# Tuning an antibody Fv against a Cytophagia glyoxalase

An arginine in a surface loop was the landmark of this site on a Cytophagia glyoxalase. The starting antibody gathered VH around that loop, while VL lay against a neighboring aromatic patch. All structures and outcomes here were computed rather than measured, so the effects on binding may be mistaken.

Target, possibly a single domain: MQNTLETSPAEQIQNELLRPILKSQNGLILALFRHYLTKHKFNFARSSPEDQSVFIDHTLKKDQKFKNLMIGIIVGHFSAAQWQRYAPHEEELNRRIATMLIKRIDSQKAQLMG

Starting Fv: VH: QVQLTESGPGLVAPSQSLSITCTVSGFSLTSFNVHWVRQPPGKGLEWLVVIQYDDDKDYNSALKSRLSISKDNSKSQVFLKMNSLQTDDTAMYYCARNNIMNYWGQGTTLTVSS VL: DIELTQSPATLSVTPGDSVSLSCRASQSVGSILHWYQQKSHESPRLLIKYGNGLESGIPSRFSGSGSGTDFTLSINSVETEDFGMYFCQQAASGEFTFGGGTKLEIK

Folding the sequences together gives this model.
């Protein structure tokens, strides 16, 4: 009774392509977000954990320039073939990238205190 | 349900001290910041002090010499003390949760008279 | 210390008008500026966080824009329940300064 579960093309691309790139770029992602905190005057040390999470979510949803920069870092690791898989699902995959970035940064808030 | 409730003496003579309490429910004081904000009759909002989730504090610099704040995490209470009251300390006193202040108490009136 | 100057002090409008309220900071607050509404005899209510983030449960006719020193709260098609005081607040420094407020009144 082996079930080969069907995942959507977007979910396959997320798991096979996007997650490994996000993992490999973790250091850069945190460095860029740390720089963003300074530029935008957000005082992480004086904010509660919930205020920190709200700001992370706000940033990746409402700052289109920063969101596009972060997406560009991920997409910049694609081969031409990987781009061809991605392009038909771009809008959905960009939403998934933003969600994964939020979760990744939020789970590492302790590293942003320094 | 998140709730903040202020309680205080109502009427106080000049030169005496104010002691007011913010009792909270629906959240832990070990995870959220609590602010005190006052509003004189017919006037704007004036921020007074914050006590952070980790017990660190920041004060309105103009009032710092007269203010103290503390909390009892196990009783879910935040305490504000203000010394050397004058008639212009007459105001509605509010407590509010977090730096984005998305929850406020209904306030308690202090009148400094005679 | 950062001062916030709100203008105009009073704004009289007819229901259905669209309006903009200004908040100017004496130095950059980045994006760390919030907007509150206060109706008569009520506690303040958060409308906009971080310059342009609409708070959950707030009508979409409210929006915020700006960064640095100049911020705007916009109300598209004012309704009678929007009457009241509007305050901006910065949280970028060690103090959490409020502006002096704008009174929105129905003409």
């Amino acid at each position: 009774m082996q079930n080969t579960l069907e995942t959507s093309p977007a979910e396959q691309i997320q798991n096979e392509l996007l997650r490994p790139i996000l993992k490999s770029q973790n250091g850069l992602i945190l460095a860029l977000f740390r720089h963003y905190l300074t530029k935008h005057k957000f005082n992480f040390a004086r904010s509660s954990p919930e205020d920190q999470s709200v700001f992370i979510d706000h940033t990746l949803k409402k700052d289109q320039k920063f969101k596009n920069l972060m997406i560009g870092i991920i997409v910049g690791h694609f081969s031409a073939a990987q781009w061809q898989r991605y392009a038909p699902h771009e809008e959905e995959l960009n939403r998934r990238i933003a969600t994964m970035l939020i979760k990744r940064i939020d789970s590492q808030k302790a590293q942003l205190m320094g | 349900q998140v709730q903040l409730t202020e309680s205080g003496p109502g009427l106080v003579a000049p030169s005496q001290s104010l002691s007011i309490t913010c009792t909270v429910s629906g959240f832990s004081l070990t995870s959220f910041n609590v602010h005190w904000v006052r509003q004189p009759p017919g006037k704007g909002l004036e921020w007074l002090v914050v006590i952070q989730y980790d017990d660190d504090k920041d004060y309105n610099s103009a009032l710092k010499s007269r203010l103290s704040i503390s909390k009892d995490n196990s009783k879910s209470q935040v305490f504000l003390k203000m010394n050397s009251l004058q008639t212009d300390d007459t105001a509605m006193y509010y407590c509010a949760r977090n730096n984005i202040m998305n929850y406020w108490g209904q306030g308690t009136t202090l009148t400094v008279s005679s | 210390d950062i001062e916030l100057t709100q203008s105009p002090a009073t704004l009289s409008v007819t229901p259905g008008d669209s309006v903009s309220l200004s908040c100017r900071a004496s130095q950059s607050v980045g994006s760390i500026l919030h907007w509150y509404q206060q109706k008569s005899h009520e506690s303040p209510r958060l409308l906009i966080k971080y310059g342009n983030g609409l708070e959950s449960g707030i009508p979409s006719r409210f929006s915020g824009s700006g960064s640095g020193t100049d911020f705007t709260l916009s109300i598209n098609s004012v309704e009678t329940e929007d009457f009241g005081m509007y305050f901006c607040q910065q949280a970028a420094s060690g103090e959490f300064t409020f502006g002096g407020g704008t009174k929105l009144e129905i003409k």

Numbering runs sequentially along each chain. Antibody residues are labeled VH or VL, and unlabeled residues belong to the target. Each mutant was built on the current lead and compared with it, beginning with the starting Fv.

## VL and the aromatic patch

VL Ile32Thr left predicted binding unchanged. This CDR-L1 isoleucine had rested against Lys41, Phe42 and Phe55, whereas threonine hydrogen-bonded to the backbone of His40 and Lys41. Polar contacts apparently made up for nonpolar ones, and the lead stayed as it was.

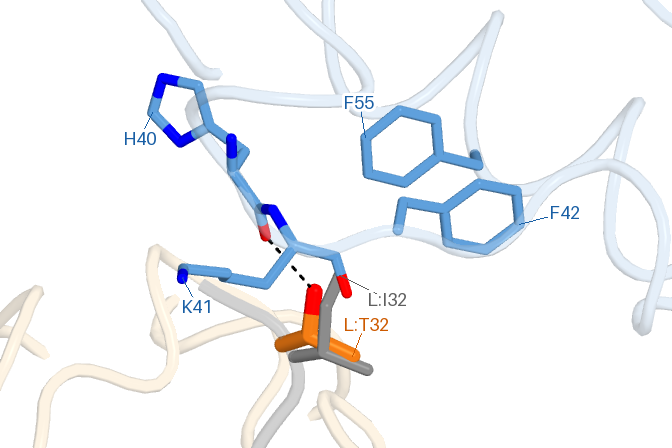
VL Ile32Thr beside His40, Lys41, Phe42 and Phe55, with the old side chain gray, the new one orange and target residues blue. Here and below, any dashes link polar atoms that lie close in one sampled model; only those that persist from model to model count as bonds in the text.

VL Tyr50Arg was predicted to impair binding severely. The CDR-L2 tyrosine had lain against Phe42, Val54, Phe55 and His58, with a backbone hydrogen bond to His58. The mutant could not be placed reliably, so its contacts are unknown, but a flexible, charged chain was probably a poor substitute for a ring on this largely hydrophobic surface.

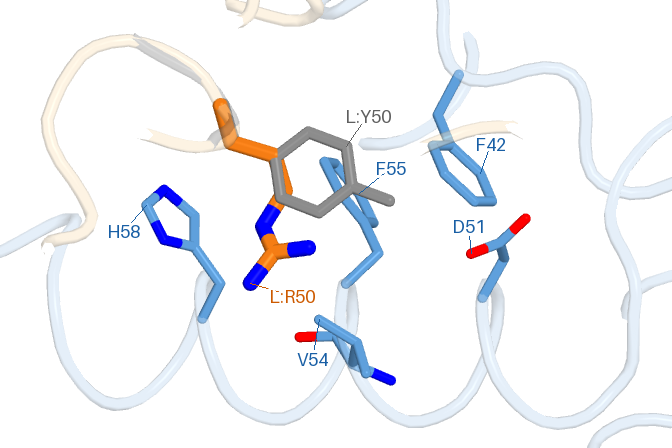
VL Tyr50Arg, overlaid on the earlier pose, with Phe42, Asp51, Val54, Phe55 and His58.

## The Arg46 loop and its flanks

VH Asn33Asp ranked about level with the lead and was not kept. In CDR-H1, it gave up a hydrogen bond to the Arg46 backbone and put a negative charge near Asp51. New hydrogen bonds, from VH Gln52 to the Arg46 backbone and from VH Asn98 to Asp51, may have compensated.

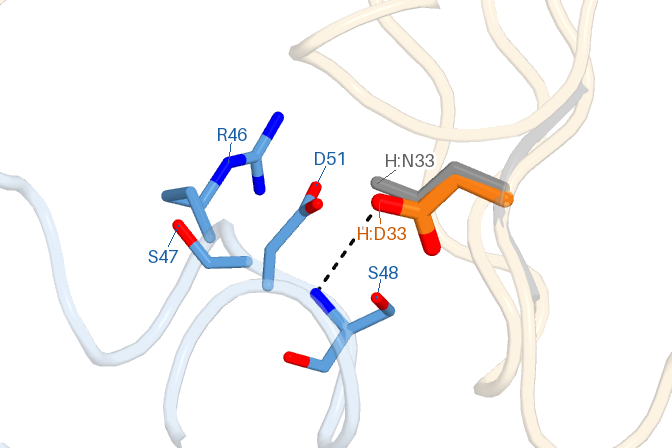
VH Asn33Asp with Arg46, Ser47, Ser48 and Asp51.

VH Tyr53Leu/VL Gly30Thr was computed to be strongly unfavorable. The CDR-H2 tyrosine had covered Ser48 and Pro49, while leucine only grazed Ser47 and Ser48. Threonine hydrogen-bonded to the His40 backbone, but VL Ser31 lost its own backbone bond there, and VL Ile32 left Phe55. Either the missing ring or crowding in CDR-L1 could have outweighed new VH hydrogen bonds to Glu50.

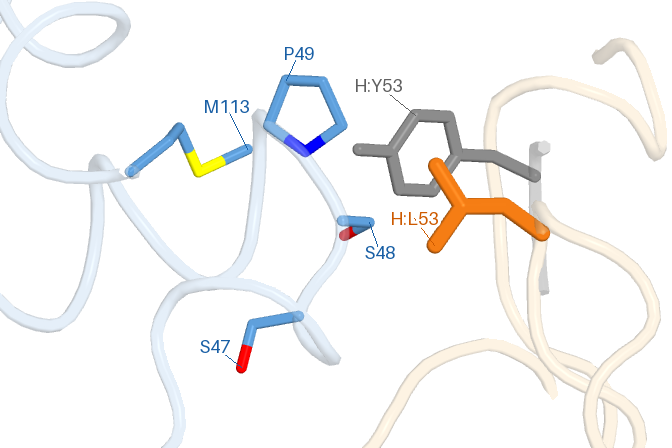
VH Tyr53Leu with Ser47, Ser48, Pro49 and Met113.

VH Ser31Arg/Gln52Leu ranked higher and became the current lead. Arginine, like the serine before it, merely brushed Ser48 and Pro49. Leucine took over glutamine's place against Arg46, and VH Asp56 now leaned on Arg46 too. Leucine may have suited the arginine's hydrocarbon stem, but neither swap was tested alone.

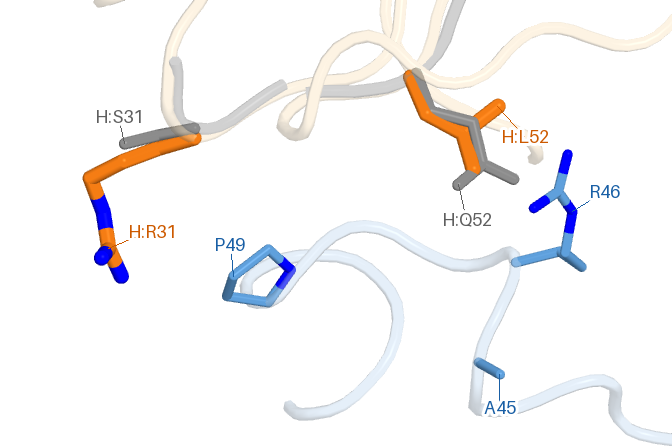
VH Gln52Leu and Ser31Arg with Ala45, Arg46 and Pro49.

## The CDR3 loops

VL Ala92Leu was expected to hurt binding. Both side chains touched Lys41 from CDR-L3, but with leucine present, VL Ile32 lost its contact with that lysine. VL Ser93 reached Asn43, yet the extra bulk seemed to displace more useful packing.

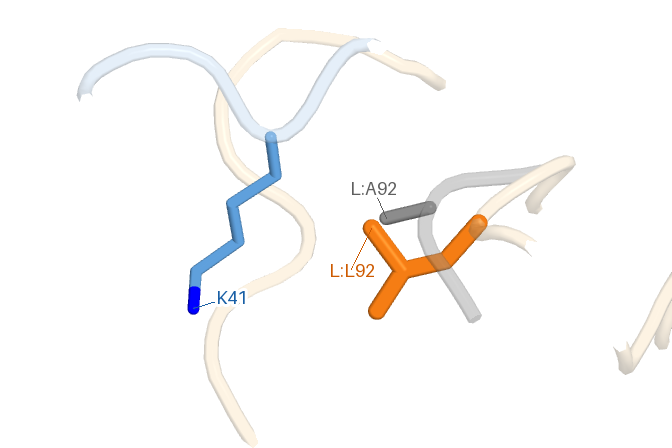
VL Ala92Leu next to Lys41.

With VH Ile100Arg, predicted binding improved, and this mutant took over as the current lead. The CDR-H3 isoleucine had hardly reached Asp51 and Val54. Arginine formed salt bridges with Glu50 and Asp51 and lay along Val54, while VH Asn98 gained a hydrogen bond to Glu50. Its positive tip and long stem likely matched this helix, where acids sat beside a hydrophobic residue.

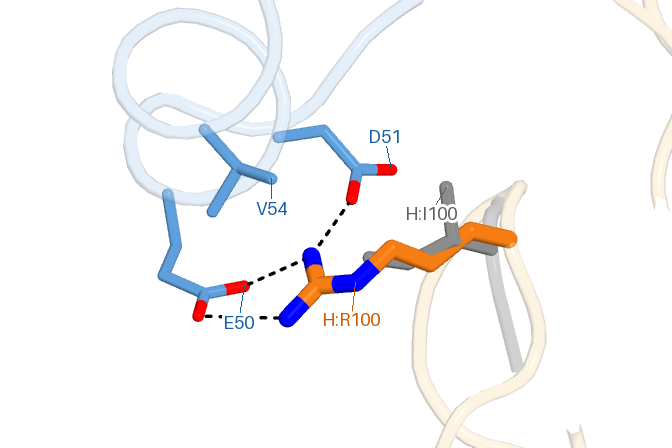
VH Ile100Arg with Glu50, Asp51 and Val54.

## CDR-H2 and the light-chain rim

VH Leu52Thr made no real difference to predicted binding, so leucine stayed. The shorter threonine scarcely reached Arg46, which suggests that close packing from this position was dispensable and cautions against crediting leucine for the earlier gain.

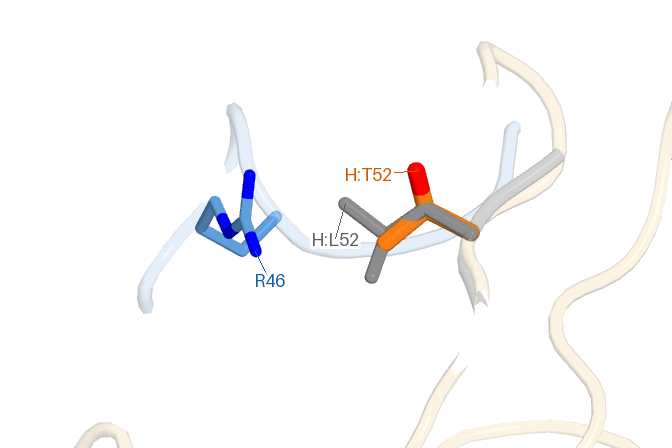
VH Leu52Thr next to Arg46.

VL Ser31Pro/Gly53Pro ranked far lower. The serine had held His40 through both a backbone-to-backbone bond and a further hydrogen bond, whereas proline offered only packing. The CDR-L2 proline pressed against His58 and Lys62, which glycine had only skimmed, and VL Tyr50 lost its backbone bond to His58. Proline lacks a backbone NH and restricts loop shape, so either swap could have been responsible.

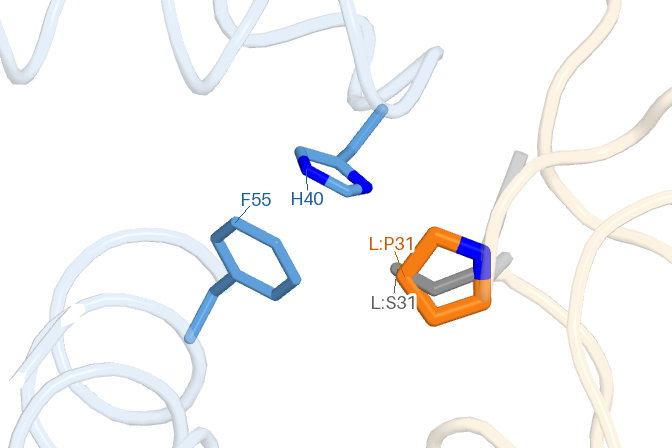
VL Ser31Pro with His40 and Phe55.

VH Asn33Asp/Asp58Ser was computed to be neutral and was set aside. The new aspartate traded the Arg46 backbone for that of Ser48, again sitting near the like-charged Asp51. Serine reduced a salt bridge with Arg46 to a hydrogen bond, and VH Asp56 stopped packing there. A new salt bridge from VH Arg97 to Glu50 may have balanced these losses.

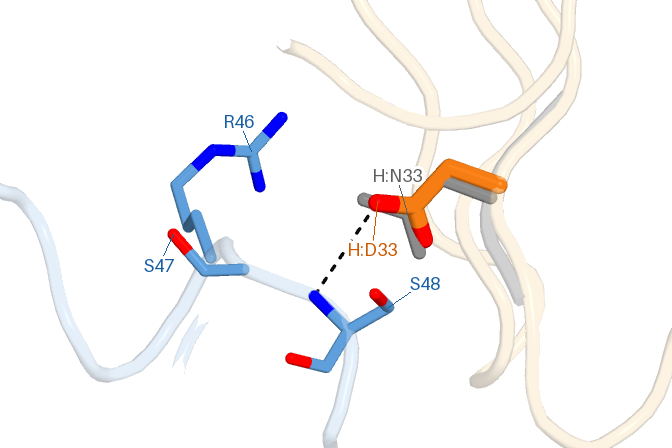
VH Asn33Asp with Arg46, Ser47 and Ser48.

Predicted binding was reduced by VH Tyr53Ile/Asn99Arg. Isoleucine touched only Ser48, where tyrosine had spanned Ser47 to Pro49. Arginine kept the backbone bond to Asp51 and lay against Ser47, but lost asparagine's hydrogen bond to the Arg46 backbone. VH Asp56 packing and the VH Lys57 backbone bond to Arg46 also disappeared, suggesting a looser grip on the whole loop.

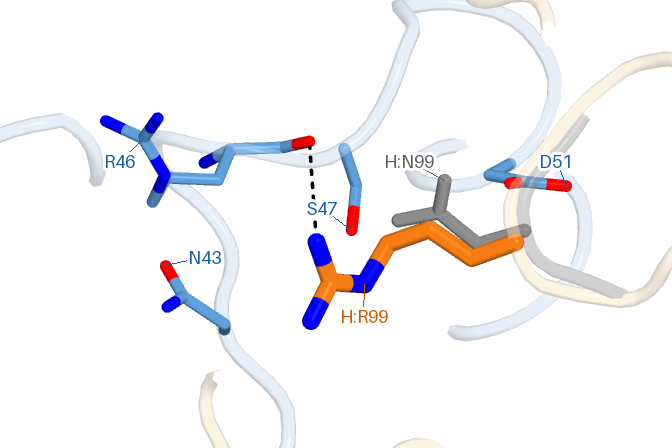
VH Asn99Arg with Asn43, Arg46, Ser47 and Asp51.

VH Lys57Glu was expected neither to help nor to hurt, and was not carried forward. Lysine had bonded to Arg46 through its backbone, while glutamate made only marginal contact. Reversing the charge produced no salt bridge, and the lost bond seemed to matter little.

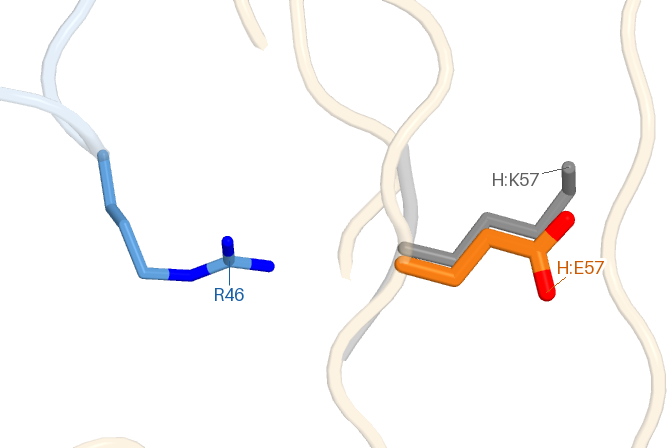
VH Lys57Glu near Arg46.

VH Leu52Glu/VL Gly30Gln was predicted to impair binding greatly. Glutamate kept the packing against Arg46 and added a salt bridge, but VH Asp56 lost its own salt bridge and packing, and VH Lys57 its backbone bond. Glutamine settled against His40 and Lys41, which glycine had barely approached. Acids competing for one arginine could explain the drop, as could the loss of a flexible glycine.

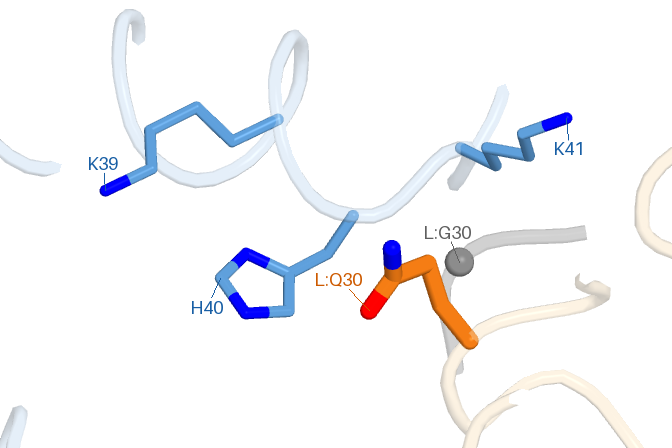
VL Gly30Gln with Lys39, His40 and Lys41.

VH Asp58Ser/VL Ser31Phe ranked alongside the current lead without replacing it. Serine again hydrogen-bonded to Arg46 in place of the salt bridge, and VH Asp56 lost its packing. Phenylalanine gave up the other hydrogen bond to His40 but preserved the backbone-to-backbone one, and nestled against Tyr36, His40 and Asp63. VL Asn52 also bonded to the Lys62 backbone. At VL position 31, the main chain plausibly mattered more than the side chain.

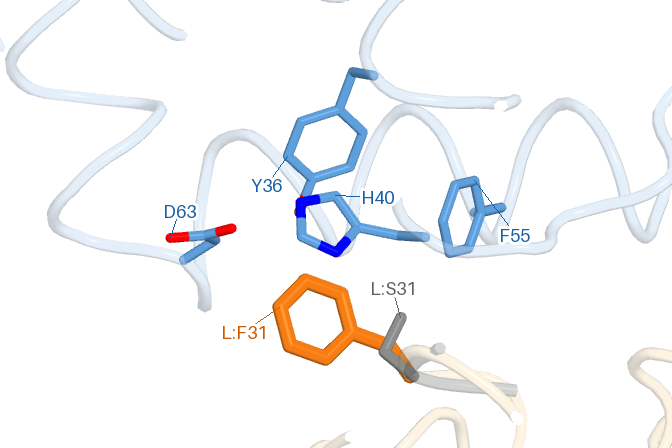
VL Ser31Phe with Tyr36, His40, Phe55 and Asp63.

VH Lys57Thr/VL Tyr50Ser was computed to be highly unfavorable. Serine still touched His58, but lost the backbone bond to it and left Phe42 and Phe55 uncovered. Threonine all but let go of Arg46, and packing between VH Asp56 and Arg46 and between VL Ile32 and Lys41 vanished. Since VH position 57 had tolerated glutamate, the missing tyrosine was the likelier cause.

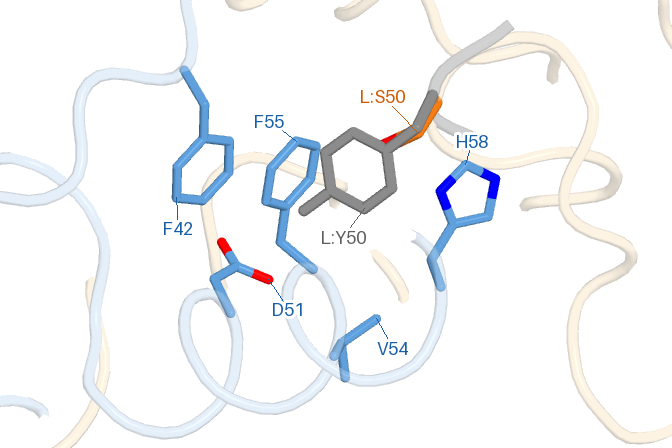
VL Tyr50Ser with Phe42, Asp51, Val54, Phe55 and His58.

For VL Ser28Thr, predicted binding was unchanged and the lead stood. Both residues sat at the edge of CDR-L1, only just reaching Lys41, so the added methyl probably had little to act on. A new bond from VL Asn52 to the Lys62 backbone brought no evident benefit.

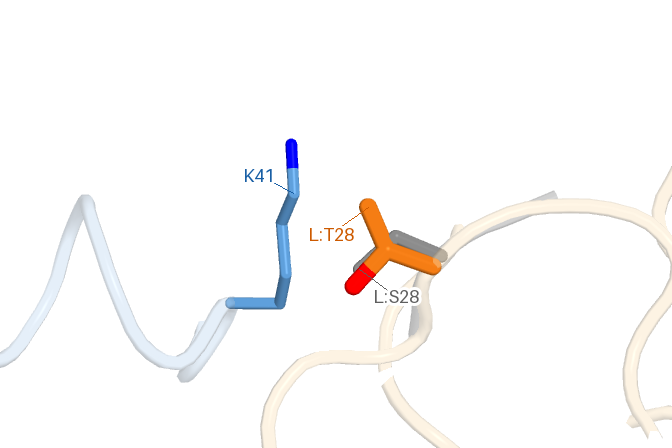
VL Ser28Thr near Lys41.

## What the site favored

The best design carried VH Ser31Arg/Gln52Leu/Ile100Arg with VL unaltered. It ranked far higher than the starting Fv, and its interface was modelled with confidence.

Final Fv: VH: QVQLTESGPGLVAPSQSLSITCTVSGFSLTRFNVHWVRQPPGKGLEWLVVILYDDDKDYNSALKSRLSISKDNSKSQVFLKMNSLQTDDTAMYYCARNNRMNYWGQGTTLTVSS VL: DIELTQSPATLSVTPGDSVSLSCRASQSVGSILHWYQQKSHESPRLLIKYGNGLESGIPSRFSGSGSGTDFTLSINSVETEDFGMYFCQQAASGEFTFGGGTKLEIK

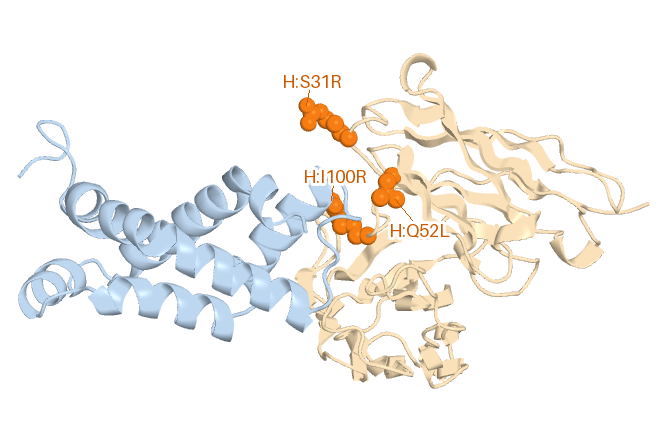
The final complex, with the target pale blue, the Fv pale orange and the side chains that differ from the start as orange spheres.

The predictions favored a long, positive side chain at VH position 100, facing Glu50 and Asp51, and an aromatic ring at VL position 50, covering Phe42, Phe55 and His58. Arg46 was held by VH Asp56 and Asp58, with VH Asn33 and Asn99 bonding to its backbone, although swaps at VH positions 33, 52, 57 and 58 could be tolerated.

They also favored keeping VL position 92 small and preserving the backbone bond from VL position 31 to His40. Every mutant lacking VH Tyr53 or VL Gly30 ranked lower, though always with another swap present. On similarly paired evidence, the predictions argued against prolines at VL positions 31 and 53, arginine at VH position 99, and another acid crowding Arg46 from VH position 52.